Scientist: The target is a bacterial cytokinin riboside 5'-monophosphate phosphoribohydrolase.

Target sequence: MNIAVYCGSNFGNNPAFAAAATELGTWMGQSGHNLVYGGSSVGLMGLVSRATLDAGAKAIGVEPAFFLEQGIPQHKDVELRVVETMSERKAMMIELADAFVALPGGVGTLEEIIEIMSRIHLELGQTDCYLLNVEGYWGDFKAMLQSMSAQGFVSAADLDHYHFPATVGELSELLG

Starting minibinder: MNLPDVLNELREQAGYARSDQGVFQILEAAIAIAKRFGLSEDEIEEIRQEAPVALEEMRERMRRLQ

Computed backbone of the complex, before any changes:
Amino acid sequence: MNIAVYCGSNFGNNPAFAAAATELGTWMGQSGHNLVYGGSSVGLMGLVSRATLDAGAKAIGVEPAFFLEQGIPQHKDVELRVVETMSERKAMMIELADAFVALPGGVGTLEEIIEIMSRIHLELGQTDCYLLNVEGYWGDFKAMLQSMSAQGFVSAADLDHYHFPATVGELSELLG
Amino acid sequence: MNLPDVLNELREQAGYARSDQGVFQILEAAIAIAKRFGLSEDEIEEIRQEAPVALEEMRERMRRLQ
């Protein structure tokens, strides 16, 4: 299947993030899954894409033209899809993907995975999403979602579709 | 994942670094990857030995940008 991976363009402060990104990409490629991602060769994006390619699968990068004009680097073996806007980039990643995974990242990563959560709630074609909870990175966000549910804004049924596997092994059992 | 793959990734990412801290962060990431994939302590030591080269290359690059 095609798996969209949302993640940071840096490494973050915990070396476990890098190890998880590399392990995720390796598992995806060994399992015959293709990567859909933001297209950069830097940071966690670079690690997951390299690992996927090295394990024998495809990496599909979706980049707006103005990032390419700015010289944002990408690996030469990536299948590059060029779009005009950030909105088109997000939409094409959703269109190309069968499943949605977040590695650690910042607000851009959070925006992307929250859009999937909203689409799951609205029944727009996505059914589940997965936040790889490396050493508890997503723990505070999970707690925020639980608080939203306690306050009546997020249903318990929706929460059952937002998964927080701690390891690539747990993620692989959920996705197959 | 083998030692050449980890070293190549370390060198590529170090090429984007702008500070000593950036290089050390990338080194720690490479070591964590190596450990996760079961590389030997001798192989991990080879990764550590990249640090002086990566630091000097980064520092020289930053001097040229001044």

All structures and binding effects here come from computation rather than measurement.

Does Ile33Tyr/Phe37Asn leave the binder's affinity intact?

Colleague: No, predicted affinity drops sharply. In the starting binder's second helix, Ile33 rests against target Ala18, Thr22 and Leu47, and Phe37 covers target Thr22, Glu23 and Thr26. The variant has no reliable bound pose. Tyrosine may crowd the first patch, while small, polar asparagine may leave the second uncovered.

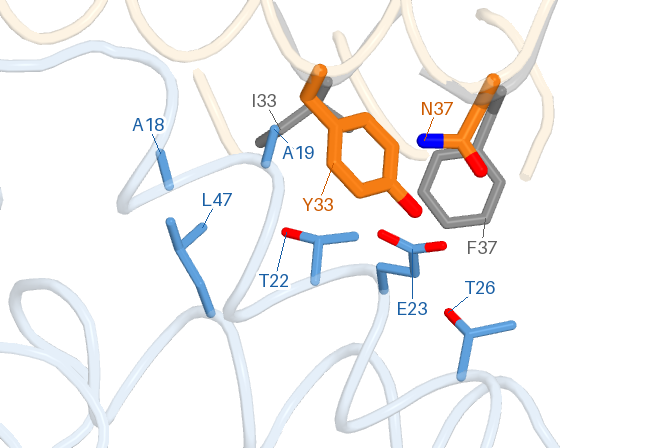
Ile33Tyr/Phe37Asn is overlaid on the starting pose near target Thr22, Glu23 and Leu47, with old side chains gray, new ones orange and target residues blue. Throughout, dashed lines are the polar contacts of just the one model drawn; only those that persist from model to model count as bonds in the text.

Scientist: Estimate whether Asp5Gln improves, impairs or maintains binding.

Colleague: It likely improves binding, and becomes the running best. Asp5, in the binder's first helix, puts a negative charge near target Asp54. Neutral glutamine only grazes that residue and presumably relieves the repulsion. Elsewhere, binder Glu12 gains a hydrogen bond to target His75, while binder Glu9 loses its salt bridge to target Arg50.

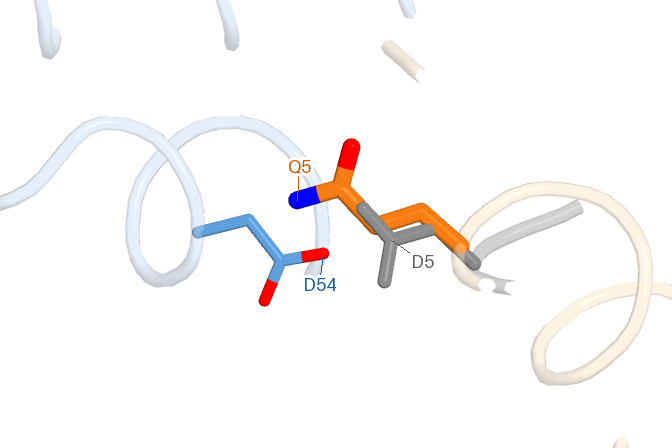
Asp5Gln is shown beside target Asp54.

Scientist: If we swap in Gln5Arg/Phe37Glu, does the binder hold on any differently?

Colleague: Yes, it is predicted to lose much of its hold, with no dependable placement. Arginine might be expected to suit target Asp54, but glutamate replaces a packed ring with a negative charge beside target Glu23. That could outweigh any benefit, though the effects aren't separated.

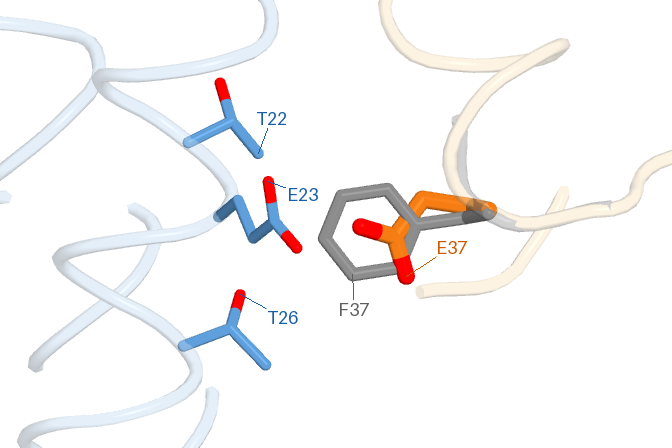
Phe37Glu is overlaid on the earlier pose near target Thr22, Glu23 and Thr26.

Scientist: Does the Tyr16Trp/Ile33Tyr design hold the target more tightly?

Colleague: Seemingly not; its modelled grip loosens greatly, and its position is uncertain. Binder Tyr16 hydrogen-bonds to Ser41 and lies against Val42 and Pro73 in the target's loops. Tryptophan is larger and lacks the hydroxyl, while tyrosine at binder position 33 may again be too bulky.

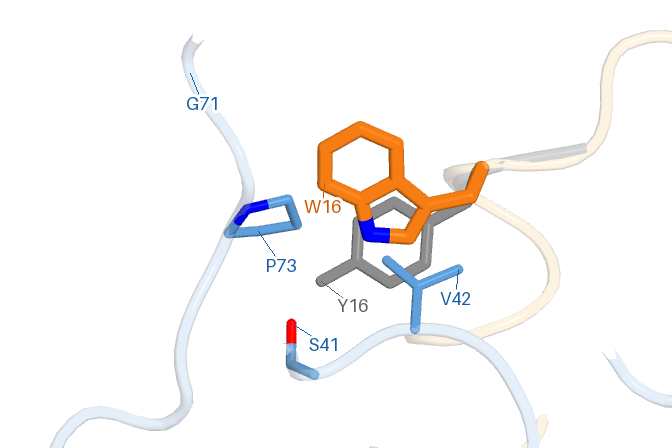
Tyr16Trp is superimposed on the earlier pose by target Ser41, Val42 and Pro73.

Scientist: Is affinity preserved with Glu9Asp/Gln13Phe/Arg36Met?

Colleague: No, computed affinity falls steeply, and no convincing complex forms. Binder Gln13 hydrogen-bonds to the backbone of target Ser41 and Gly43, which a phenylalanine side chain cannot do. Methionine gives up binder Arg36's salt bridge to target Glu23, and aspartate shortens the reach toward target Leu47 and Arg50. Any of these could contribute.

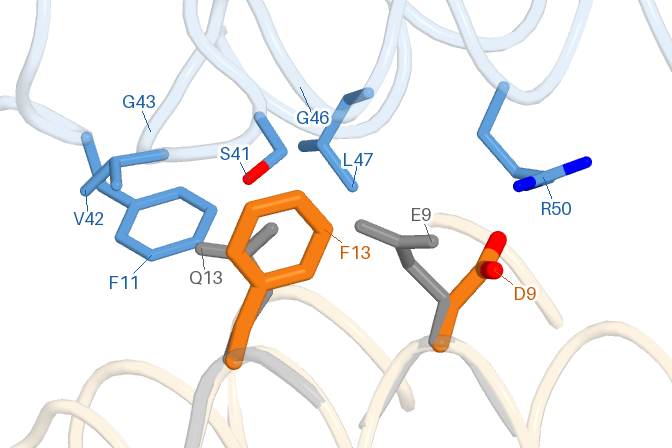
Glu9Asp/Gln13Phe is overlaid on the earlier pose near target Ser41, Gly43, Leu47 and Arg50.

Scientist: Would you expect Ile26Val/Ala29Val/Arg36Thr to improve, impair or maintain binding?

Colleague: Predicted binding improves, making this the running best. Binder Ala29 only skims the surface, whereas valine fits against target Phe11 and Ala18. Binder Val26 retreats from target Phe11, and Thr36 still touches target Glu23 but loses the salt bridge and the contact with target Ala19.

Binder Gln25 now meets target Phe11 and hydrogen-bonds to the target's Gly12 backbone. Binder Tyr16 adds packing against target Ser41, while binder Ile33 leaves target Ala18. Better filling around the target's Phe11 plausibly outweighs the losses, but no single mutation can take the credit.

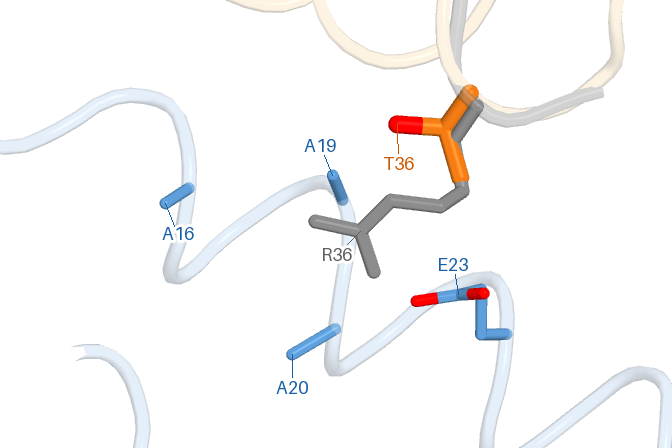
Arg36Thr is shown with target Ala19 and Glu23.

Scientist: With Val26Trp/Ala32Val/Ile33Thr swapped in, does the hold change?

Colleague: Yes, the predicted hold is far weaker, without a trustworthy pose. The binder gains bulk at position 26, near target Phe11, and at 32, against target Pro15, where room may be limited. Threonine also offers less hydrophobic surface than isoleucine to target Thr22 and Leu47.

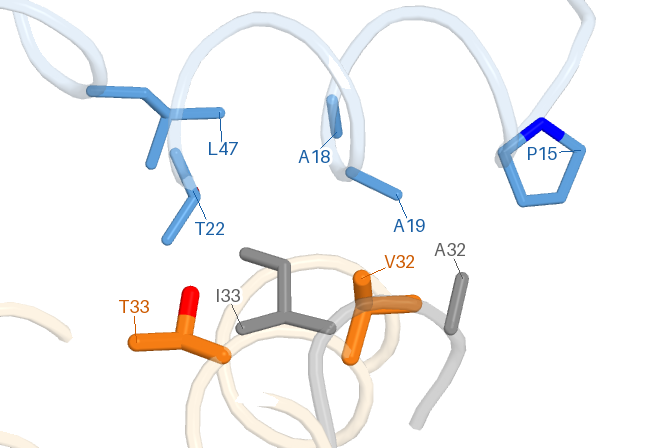
Ala32Val/Ile33Thr appears beside target Pro15, Thr22 and Leu47.

Scientist: Does Glu9Lys/Gln13Asn/Glu28Arg give a tighter grip?

Colleague: Apparently not; the computed grip is much looser, and the binder has no settled placement. Lysine brings positive charge near target Arg50, and asparagine may be too short to reach the backbone of target Ser41 and Gly43. Arginine reverses the charge of the side chain lying against target Pro15.

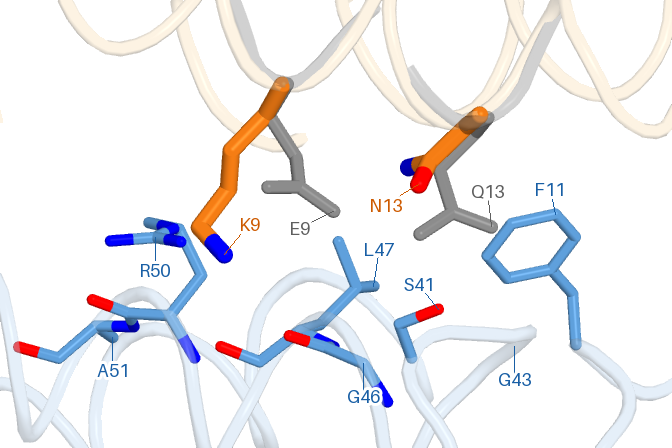
Glu9Lys/Gln13Asn is laid over the earlier pose near target Ser41, Gly43 and Arg50.

Scientist: Does Glu28Ser alone leave affinity intact?

Colleague: No, predicted affinity drops heavily, leaving no reliable pose. Binder Glu28 leans on target Pro15. Serine may not reach that far, and it is less favorable in a helix, but this contact hardly explains so large a loss.

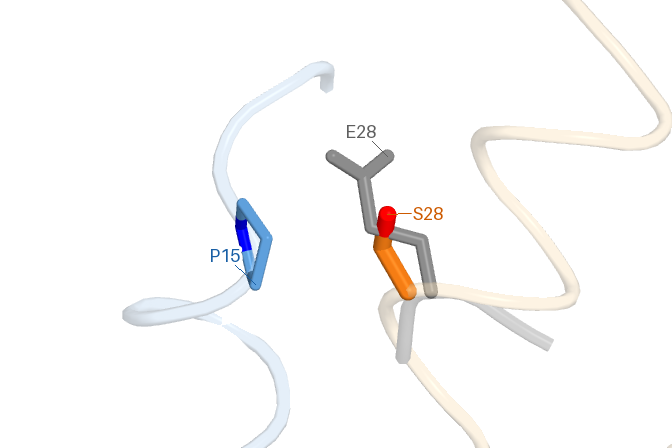
Glu28Ser is shown next to target Pro15.

Scientist: What is your estimate for Glu9Asp/Glu28Asp/Phe37Leu?

Colleague: It likely impairs binding severely, and the modelled complex is uncertain. Each mutation keeps the charge or hydrophobic character but shrinks the side chain. The aspartates may fall short of target Leu47, Arg50 and Pro15, and leucine may cover target Thr22, Glu23 and Thr26 less fully than the ring does.

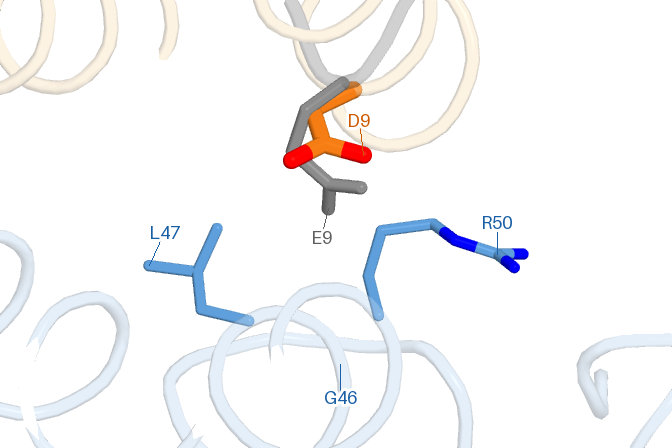
Glu9Asp appears with target Gly46, Leu47 and Arg50.

Scientist: If we swap in Gln5His/Gln25Ser/Phe37Tyr, does the binder hold on differently?

Colleague: Yes, it is expected to hold far less well, and no clear pose emerges. Serine probably cannot reproduce binder Gln25's contacts with target Phe11 and Gly12. Tyrosine adds a hydroxyl that may fit poorly against the target helix. Binder Gln5 only brushes target Asp54, so the contacts say little about histidine.

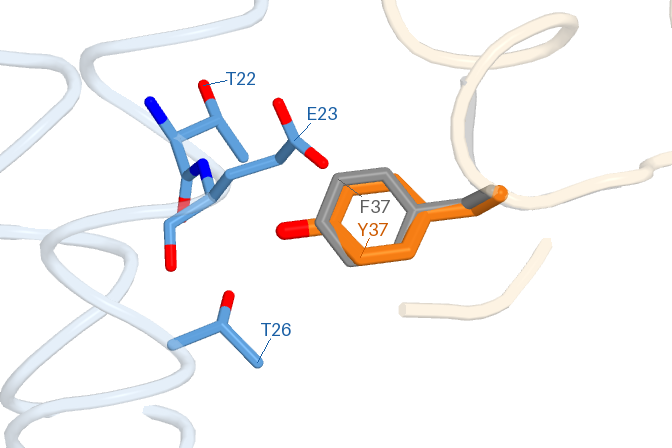
Phe37Tyr is overlaid on the earlier pose by target Thr22, Glu23 and Thr26.

Scientist: Does the Val23Ile design hold on more tightly?

Colleague: Seemingly not; its predicted grip stays similar. Neither side chain at this position in the binder's second helix makes lasting contact with the target, which fits the neutral result. The running best keeps Val23.

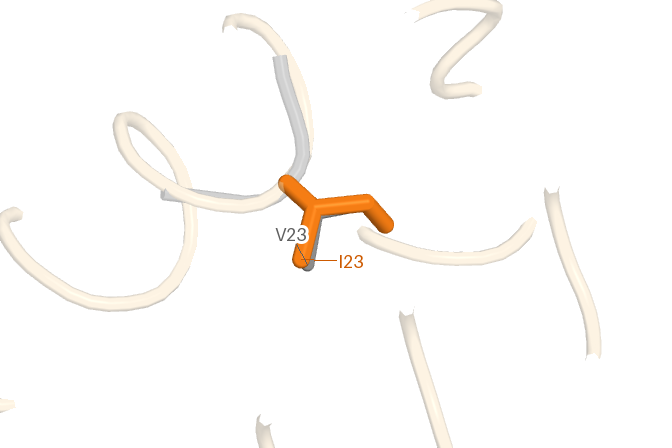
Val23Ile is shown with no target residue near enough to draw.

Scientist: Does affinity stay intact with Ala32Trp?

Colleague: No, computed affinity plunges, and the binder cannot be placed with confidence. Binder Ala32 sits directly against target Pro15. A gap that suits a methyl group probably cannot take an indole ring without pushing the proteins apart.

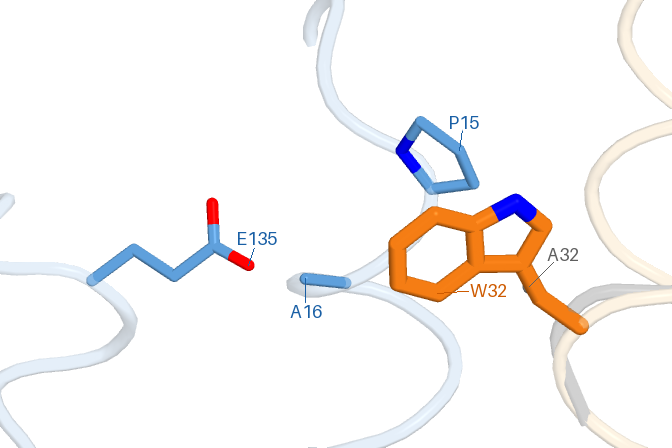
Ala32Trp appears near target Pro15, Ala16 and Glu135.

Scientist: Estimate whether Glu9Ile/Val29Ile improves, impairs or maintains binding.

Colleague: It is predicted to improve binding, and becomes the running best. Binder Ile9 still lies against target Arg50, though no longer against target Leu47. Binder Ile29 keeps the contacts with target Phe11 and Ala18. Binder Glu12 trades its hydrogen bond to target His75 for a salt bridge with target Arg50, binder Met1 reaches target Ala51, and binder Ile33 loses target Leu47. Added hydrophobic surface and the new charge pairing may both help.

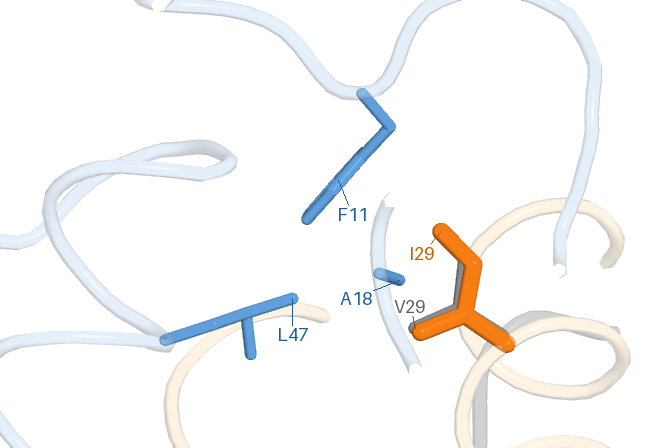
Val29Ile is shown with target Phe11, Ala18 and Leu47.

Scientist: Does swapping in Arg18Glu/Ile29Val/Ala54Leu change the hold?

Colleague: Not really; the modelled hold is about the same, so the running best stands. Binder positions 18, in a loop, and 54, in the third helix, make no persistent target contact before or after. Valine still meets target Phe11 and Ala18, and binder Glu12 and Ile33 regain target His75 and Leu47, respectively. Either branched side chain seems acceptable at 29.

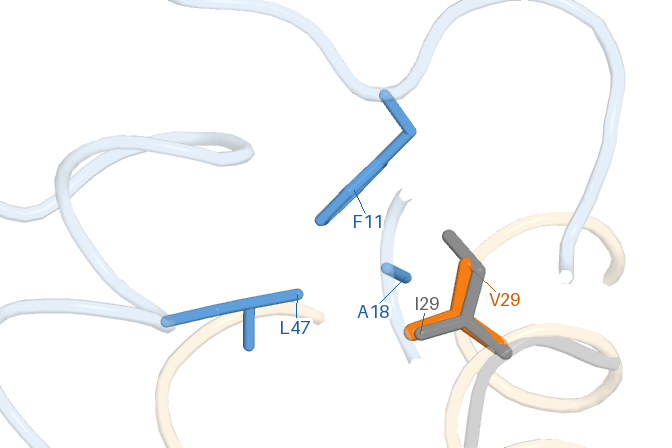
Ile29Val appears beside target Phe11, Ala18 and Leu47.

Scientist: Does Gln13Ser/Tyr16Arg/Ile29Met grip the target more tightly?

Colleague: Seemingly not; its predicted grip weakens drastically, with no credible pose. Serine probably cannot reach the target backbone as glutamine does. Arginine removes the ring lying on target Ser41, Val42 and Pro73, and flexible methionine may fit target Phe11 and Ala18 less snugly than isoleucine.

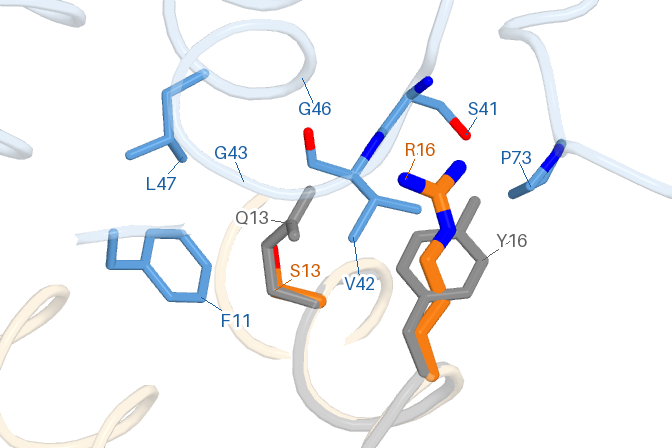
Gln13Ser/Tyr16Arg is superimposed on the earlier pose near target Ser41, Val42, Gly43 and Pro73.

Scientist: Which design is best overall?

Colleague: The one carrying Asp5Gln/Glu9Ile/Ile26Val/Ala29Ile/Arg36Thr, which has a confidently modelled interface and is predicted to bind far better than the start.

Its sequence: MNLPQVLNILREQAGYARSDQGVFQVLEIAIAIAKTFGLSEDEIEEIRQEAPVALEEMRERMRRLQ

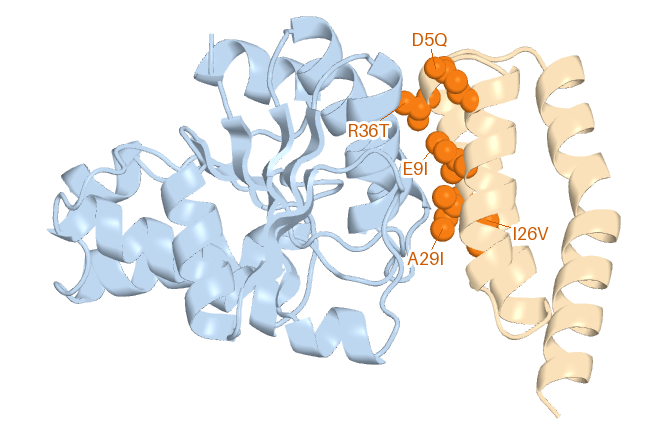
The whole complex shows the target in pale blue and the binder in pale orange, with side chains that differ from the start as orange spheres.

Scientist: What does this target want from a binder?

Colleague: The predictions favor close packing around target Phe11, with valine or isoleucine at binder position 29, supported by Val26. They also favor polar side chains long enough to hydrogen-bond to the target's loops: binder Gln13 and Gln25 to the backbone, and Tyr16 to target Ser41. Along the target helix bearing Thr22, the favored binder residues are hydrophobic Ile33 and Phe37. Most of these preferences are inferred from combined mutations.

Single mutations give clearer evidence: binder position 5 does better with neutral glutamine than with aspartate near target Asp54, and beside target Pro15, binder Glu28 is preferred to serine and small Ala32 to tryptophan. At target Arg50, the best design pairs packing by binder Ile9 with a salt bridge from Glu12. The predictions argue against placing like charges together, adding large rings where the fit is already close, and shortening the side chains that reach the target's backbone.